# Fitting a minibinder between two strands of a Yersinia adhesin

The binder covers a long stretch between two beta strands of its target, a MyfA/PsaA family fimbrial adhesin from Yersinia. This surface offers backbone edges for hydrogen bonding, hydrophobic side chains for packing, and polar groups alongside.

Target sequence: MNMKEFVKKPLAIAVLMLTFGGVANMARAADILQSQDVSATKEVKQGGAFKVEFIPSSKEVVSGKQVEDSEVFILKVSDTALHSGWALITTGSSKGGFMYTDSGDKVKLDSSEWTWSDSDDSWHINDDGNAEQEMQLLIPKDAVVRAGKYHFTGRVNEFID

Starting 63-residue minibinder: QEEEEVPVRVKVSRVGGRRYISVDFSVTANLGDDDDENDAFVYTGTPPADDEERVVLARRRRQ

Predicted starting complex, target first:
């Protein structure tokens, strides 16, 4: 018997090289990644479209004093499974709502649509719908920023009450 | 547009009767630099079971 099919497990290797976001069919991709035996016996898939995108804004930010609120990041979240809301927790050197440089410069950010919690160092929103939620993080008007490479570290929480 | 895979920690936990799905991430944005390489972070997937933590591969996209 020709064993080249067994040796040709490059299909499994190719799947391992793909991110979940690179394969449009997440449920089917999970079945492929899981060697398929569990999916064959119990096909109750949770609504598995949990998605987090955190995107730098395409608009340029000019250094200096900001003449208006200036968009820096966009958070997009969605889930078809049951949920009650979302939080973006600021972590590490971003704790307190900052982006920061290696040299220690920090710029405080605001949210366009979510509510800040000092006690949790987070922005949050209640949302139980399937529609994508979007939040812009902004440099506020009148803030003075230097040109440079800015880092942001965070944690997205989806929560169910 | 270039994509790379980065490890991402995804955790499901229950605290005080509330269930959380948590995704940690970090990104960089360049302000005022003519040679901008910004990172977009994208995760799509099925969360782990309750009280599990998993490191998975997410996409990072340069703009």
């Amino acid at each position: 018997m020709n064993m080249k099919e067994f040796v040709k497990k490059p299909l499994a290797i190719a799947v391992l090289m793909l991110t979940f976001g690179g394969v449009a069919n997440m449920a089917r991709a999970a079945d492929i990644l899981q060697s398929q035996d569990v999916s064959a016996t119990k096909e109750v898939k949770q609504g598995g479209a949990f998605k987090v995108e955190f995107i730098p804004s395409s608009k340029e930010v000019v250094s200096g004093k900001q003449v208006e609120d200036s968009e820096v990041f966009i958070l997009k979240v969605s889930d078809t499974a049951l949920h009650s809301g979302w939080a973006l927790i600021t972590t590490g050197s971003s704790k307190g709502g900052f982006m920061y440089t290696d040299s220690g410069d920090k710029v405080k950010l605001d949210s366009s649509e979510w509510t800040w919690s000092d006690s949790d160092d987070s922005w949050h929103i209640n949302d139980d719908g399937n529609a994508e939620q979007e939040m812009q993080l902004l440099i506020p008007k009148d803030a003075v920023v230097r040109a440079g490479k800015y880092h942001f570290t965070g944690r997205v929480n989806e929560f169910i009450d | 547009q270039e994509e790379e895979e980065v490890p991402v920690r995804v955790k499901v936990s229950r605290v005080g009767g509330r269930r959380y799905i948590s995704v940690d991430f970090s990104v960089t944005a360049n302000l005022g630099d003519d040679d901008d390489e910004n990172d977009a972070f994208v995760y799509t997937g099925t969360p782990p079971a309750d009280d599990e933590e998993r490191v998975v591969l997410a996409r990072r996209r340069r703009q």

Binder strand 2 pairs with target residues G148 to I160, while binder strand 3 runs along target residues F50 to P56. All structures and binding effects here come from computation, not measurement. Substitutions always belong to the binder, and each variant is built on and compared with the reference, the best design so far.

## Strand 4 and the pairing strands

Problem: Does L57P, in strand 4, weaken the binder's hold on the target?

Solution: No, the predicted hold becomes firmer, and L57P enters the reference. The leucine only grazes target F20, and the proline has no lasting target contact, so the contacts leave the gain unexplained.

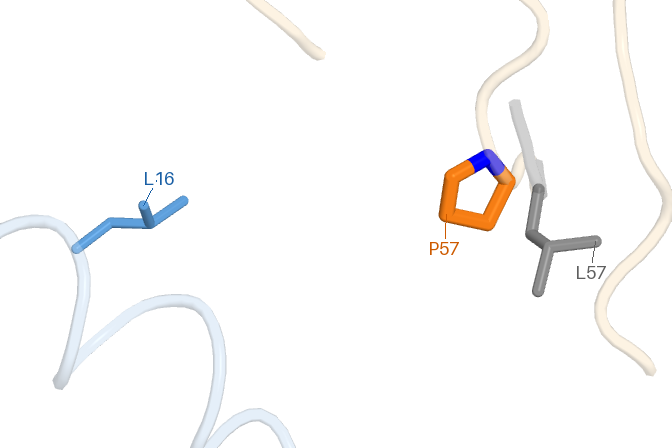
L57P is shown with target L16, with the old side chain in gray, the new one in orange and the target residue in blue. Each close-up shows one of several predicted models, with close polar atoms joined by dashes; the text goes by what most predictions agree on, which may be fewer bonds.

Problem: Is G45V, in strand 3, an upgrade over the reference?

Solution: No, it is a sideways move in predicted binding, and glycine stays. Either residue makes a backbone hydrogen bond with target F50. Binder Y43, T44 and P47 gain packing against target V52, K51 and F50, respectively, without a net benefit.

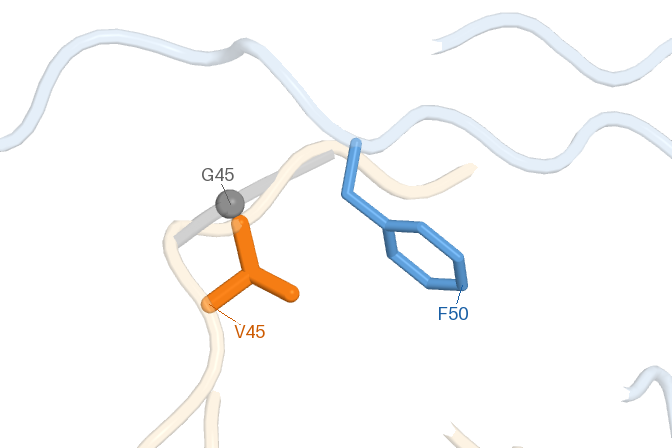
G45V is shown with target F50.

Problem: Imagine the reference with D24H in strand 2 and A40L in strand 3. How does its affinity compare?

Solution: Predicted affinity is far lower, so neither is kept. In the reference, binder D24 forms a salt bridge with target R155, and binder A40 rests against target I55. The variant cannot be placed reliably on the target. Losing the negative charge or crowding the alanine's site could be responsible, but the two are not separated.

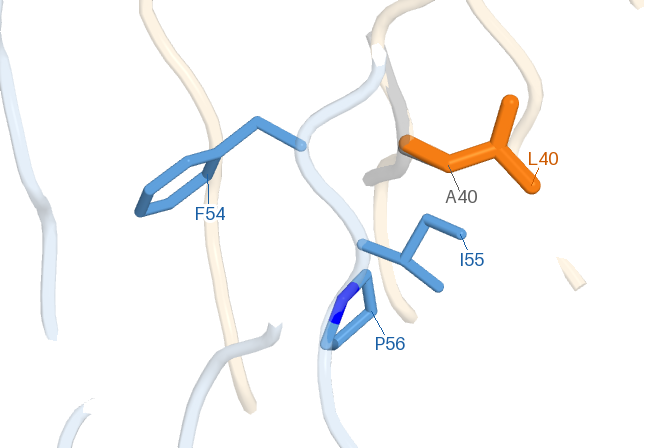
A40L is shown with target F54, I55 and P56, with the variant laid onto the earlier design's pose.

## The middle of strands 2 and 3

Problem: Does V27I, in strand 2, loosen the binder's grip?

Solution: Yes, the modelled grip is weaker, and valine stays. Both residues pack against target F54 and F73 and share a backbone hydrogen bond with target F152. With the partners unchanged, one inference is that isoleucine's extra carbon fits poorly against the aromatic rings.

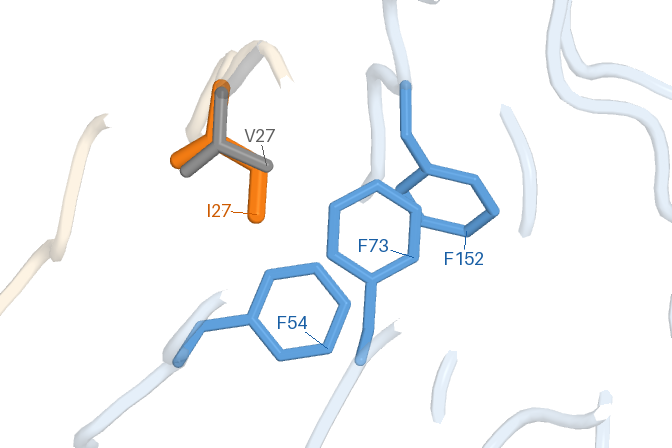
V27I is shown with target F54, F73 and F152.

Problem: Is V27K, at the same site, an upgrade?

Solution: No, it is a large predicted downgrade, and valine again stays. No trustworthy bound arrangement emerges. Lysine would put a long, charged side chain where valine meets target F54 and F73, probably a mismatch in both size and polarity.

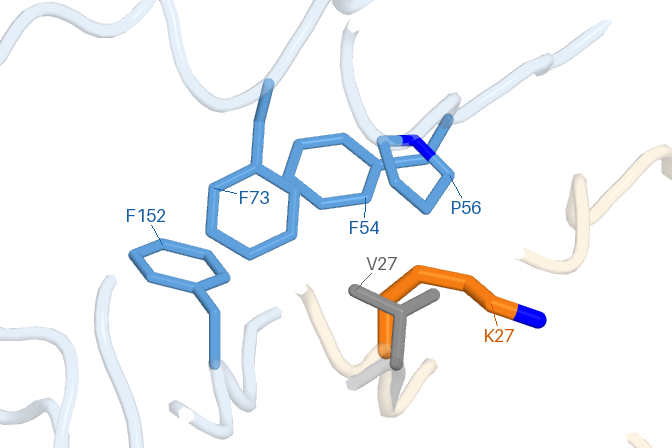
V27K is shown with target F54, P56, F73 and F152.

Problem: Suppose strand 2 carries D24Y, S26Y and T28Q together. What happens to affinity?

Solution: Computed affinity falls, and the reference stands. Binder Y24 still lies against target R155 but lacks aspartate's salt bridge. Binder Y26 keeps serine's contact with target T153 and adds packing and a hydrogen bond to target H151. Binder Q28 leans on that histidine, giving up threonine's hydrogen bond to it and its contact with target K149. The lost polar pairings may outweigh the gains, though no single substitution can be blamed.

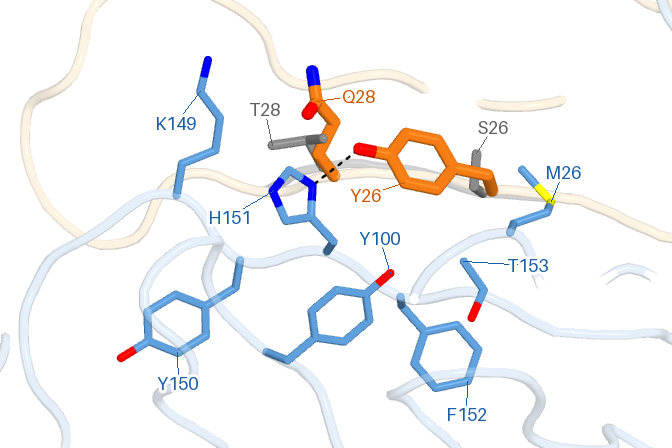
T28Q and S26Y are shown with target residues including K149, H151 and T153, with the old binder laid onto the new pose.

Problem: Does F41W, in strand 3, reduce the binder's hold?

Solution: Yes, the predicted hold is reduced, so phenylalanine remains. The backbone hydrogen bond with target F54 survives, and binder T44 gains contact with target K51. These contacts do not explain the decline, although the larger ring may be harder to accommodate.

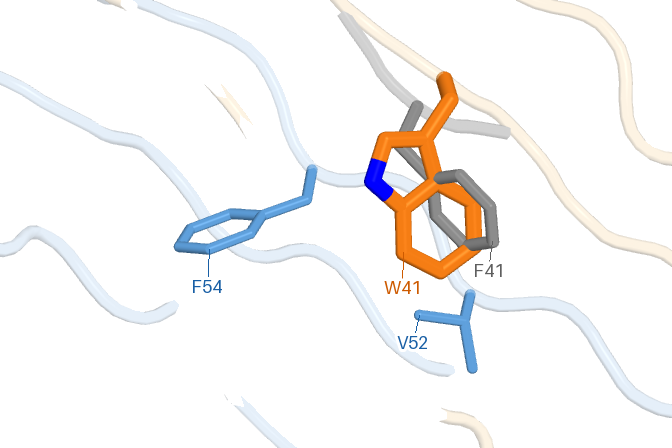
F41W is shown with target V52 and F54.

## Along strand 2

Problem: Is I21T an upgrade over the reference?

Solution: Yes, it is a predicted upgrade and is carried forward. Threonine keeps isoleucine's packing against target F50 and its backbone hydrogen bond with target E158, but no longer packs against that glutamate. Binder P47 also gains contact with target F50. A smaller, partly polar side chain plausibly suits this border between an aromatic ring and an acidic group.

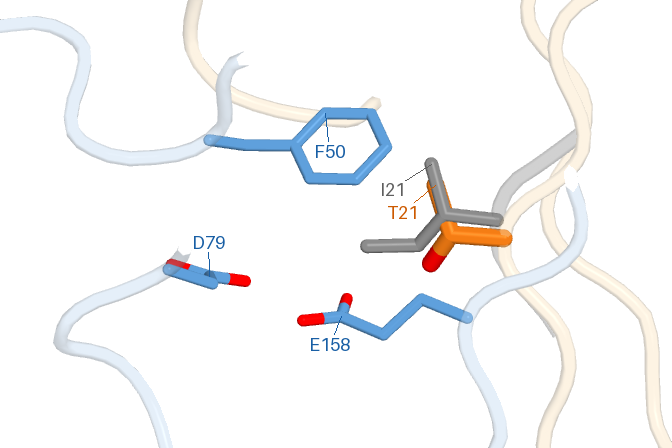
I21T is shown with target F50, D79 and E158.

Problem: Picture a variant differing only by F25Y and T28M. How does its affinity compare?

Solution: Expected affinity is far lower, and both are dropped. In the reference, binder F25 nestles among target F54, L88, F152, G154 and V156, while binder T28 hydrogen bonds to target H151. The variant's placement is uncertain. Burying tyrosine's hydroxyl in a nonpolar pocket could be costly, but methionine also removes threonine's hydrogen-bonding group.

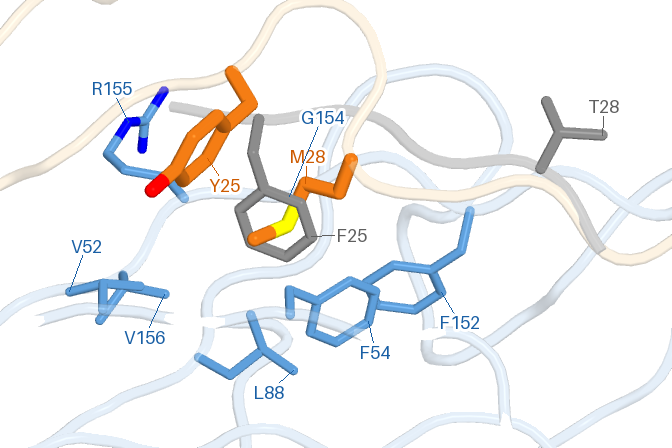
F25Y and T28M are shown with target residues including F54, L88, F152 and V156.

Problem: Does V23Q weaken the hold on the target?

Solution: Yes, the predicted hold is much weaker, and the substitution is discarded. Valine lies against target F50 and makes a backbone hydrogen bond with target V156. The variant has no dependable bound structure, perhaps because glutamine's amide would shed water without finding a polar partner.

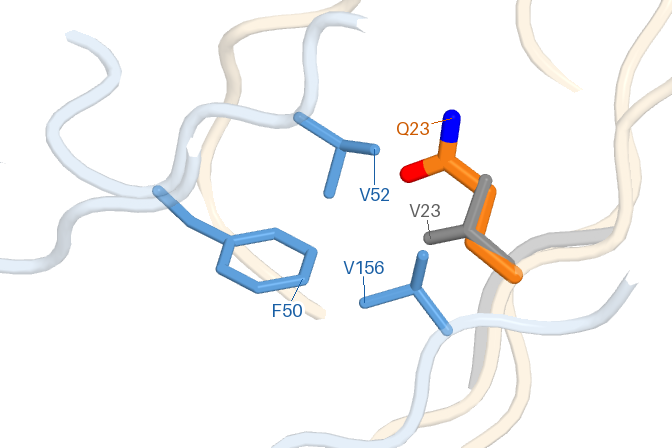
V23Q is shown with target F50, V52 and V156, with the variant laid onto the earlier design's pose.

## The margins of the interface

Problem: Are V6I in strand 1 and R54E in strand 4 together an upgrade?

Solution: Yes, the pair is a computed upgrade, and both join the reference. Neither position touches the target steadily, before or after. An effect on the binder's fold or overall charge is conceivable, but the contacts offer no explanation.

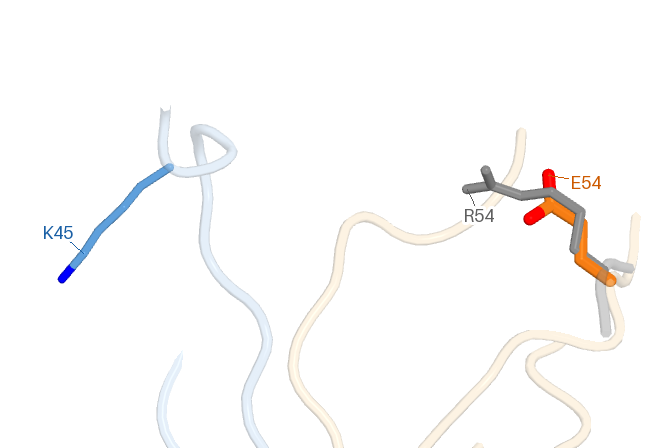
R54E is shown with target K45.

Problem: Imagine adding only the loop substitution T46K. Where does affinity land?

Solution: Predicted affinity is roughly unchanged, and threonine stays. Its hydrogen bond to the backbone of target G47 gives way to glancing lysine contacts with target Q46, G47 and G48. Binder R61 also loses a salt bridge with target E53, suggesting that these peripheral interactions matter little on balance.

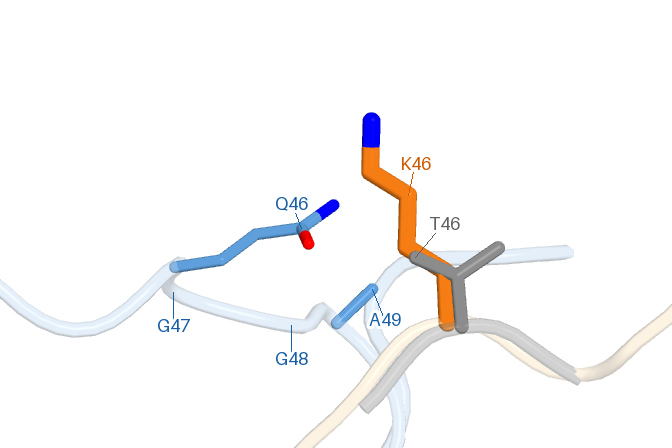
T46K is shown with target Q46, G47, G48 and A49.

## Strand 2 and its surroundings

Problem: Does F25I reduce how well the binder holds on?

Solution: Yes, the modelled hold drops sharply, so phenylalanine remains. Isoleucine reaches the same pocket residues and retains the backbone hydrogen bond with target G154. However, binder D24 and S26 lose their packing against target R155 and T153, respectively. A branched side chain probably cannot fill the pocket as a flat ring does, and may unsettle its neighbors.

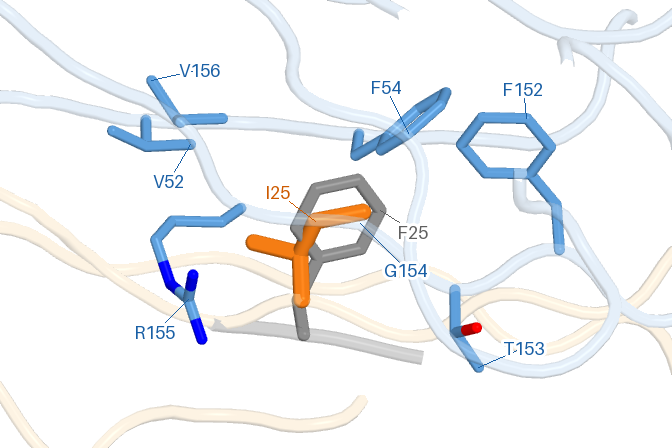
F25I is shown with target residues including F54, F152, G154 and V156.

Problem: Is V10L in strand 1, combined with V23I and A29L in strand 2, an upgrade?

Solution: Yes, predicted binding improves, and all three are carried forward. Binder L10 reaches target F50, whereas valine has no stable target contact. Binder I23 preserves valine's contacts with target F50 and V156. Binder L29 extends alanine's packing against target F73 to target V72 and M99, keeping the backbone bond with target Y150.

Meanwhile, binder N30 loses contact with target K149, and binder R61 loses its salt bridge with target E53. Fuller hydrophobic packing likely outweighs these losses, though the credit belongs to the set.

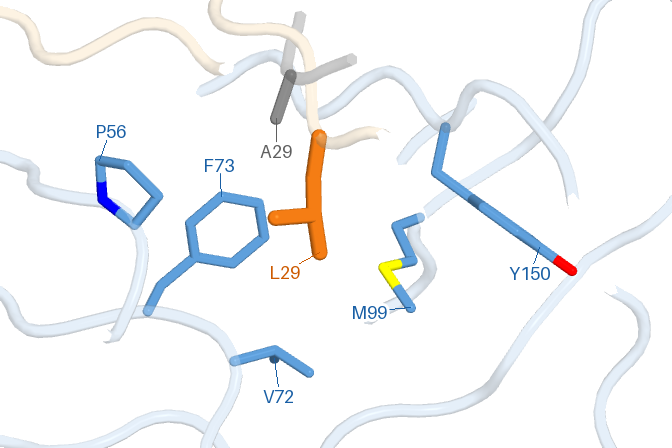
A29L is shown with target P56, V72, F73, M99 and Y150.

Problem: Suppose the only change is G17H, in the loop before strand 2. How does affinity compare?

Solution: Computed affinity is comparable, and glycine stays. Both residues merely brush target I160 and D161, so the added ring seems to find little to grip.

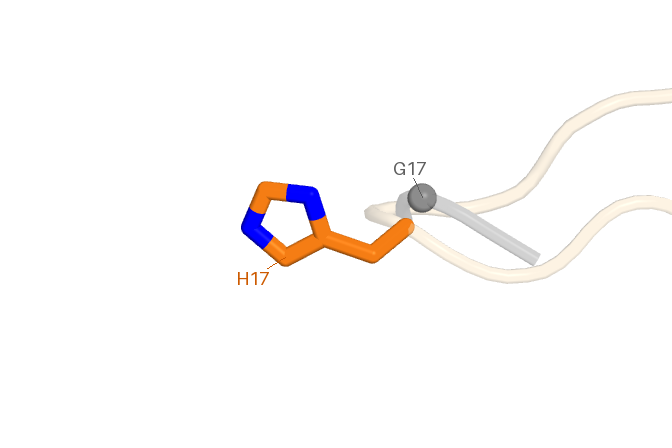
G17H is shown, with no target residue close enough to be drawn.

Problem: Do F25H, L29Y and F41N together loosen the hold?

Solution: Yes, the predicted hold is far weaker, and none is kept. Binder H25 retains packing with target F54 and V156 and adds target V52, but loses packing with target L88, F152 and G154. Binder N41 lacks phenylalanine's contact with target V52. Binder Y29 trades target M99 for target S57 and V61, and hydrogen bonds to the backbone of target K59 and V61.

Among other shifts, binder L10 leaves target F50. All three substituted sites keep their backbone pairing, which points to poorer nonpolar packing as a possible cause without isolating any substitution.

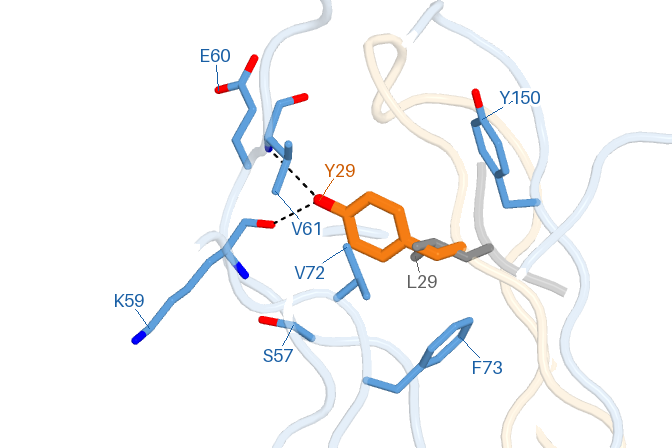
L29Y is shown with target residues including S57, K59, V61 and F73, with the old binder laid onto the new pose.

Problem: Is T21R an upgrade over the reference?

Solution: No, it is a large predicted downgrade, and threonine stays. Arginine keeps threonine's contacts, adds packing against target E158 and I160, and forms salt bridges with target D79 and E158. Yet binder I23 loses contact with target F50. The long side chain may disturb nearby packing, and its salt bridges may not repay the cost of stripping water from the charges.

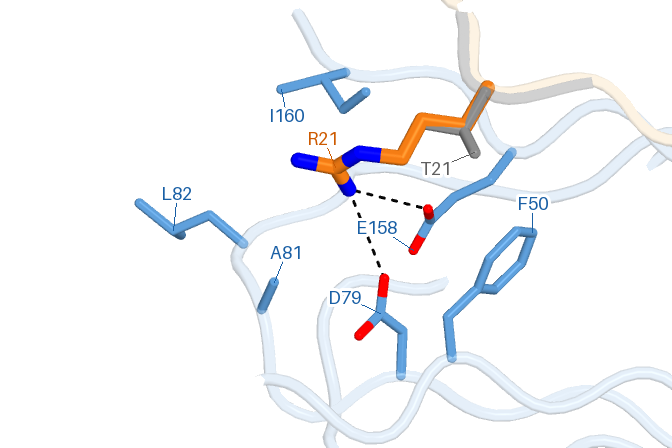
T21R is shown with target residues including F50, D79, E158 and I160.

## The whole interface

The best design carries V6I, V10L, I21T, V23I, A29L, R54E and L57P. It is predicted to bind far better than the starting design, and its interface is modelled with confidence.

Final sequence: QEEEEIPVRLKVSRVGGRRYTSIDFSVTLNLGDDDDENDAFVYTGTPPADDEEEVVPARRRRQ

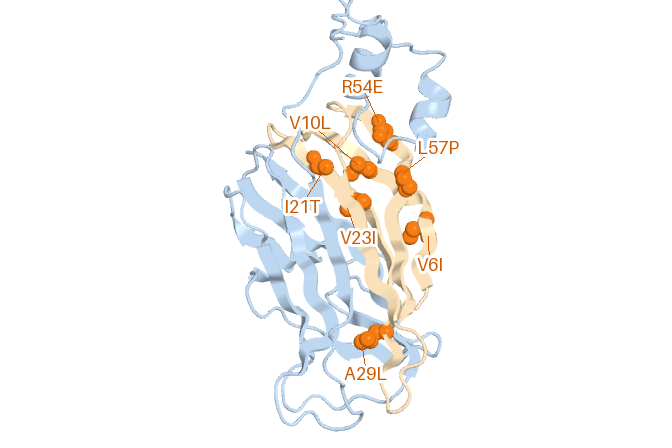
The final complex shows the target in pale blue and the binder in pale orange, with side chains that differ from the start as orange spheres.

The predictions favor a binder whose strands 2 and 3 pair with the target's backbone and present closely fitted nonpolar side chains. Binder position 25 favors phenylalanine in the pocket around target F54 and F152. Binder position 27 favors valine, and position 41 phenylalanine over tryptophan. Leucines at binder positions 10 and 29 with isoleucine at 23 are favored as a group, covering target F50 and the patch around target F73.

Where the surface turns polar, the predictions favor a compact threonine at binder position 21. Keeping binder D24 and T28 opposite target R155 and H151 also looks prudent, although that evidence comes only from combined substitutions.

The predictions argue against glutamine at binder position 23, extra bulk or charge at 27, arginine at 21, and the tested replacements for binder F25. They also caution against trusting new contacts alone, since even added salt bridges can accompany much weaker predicted binding.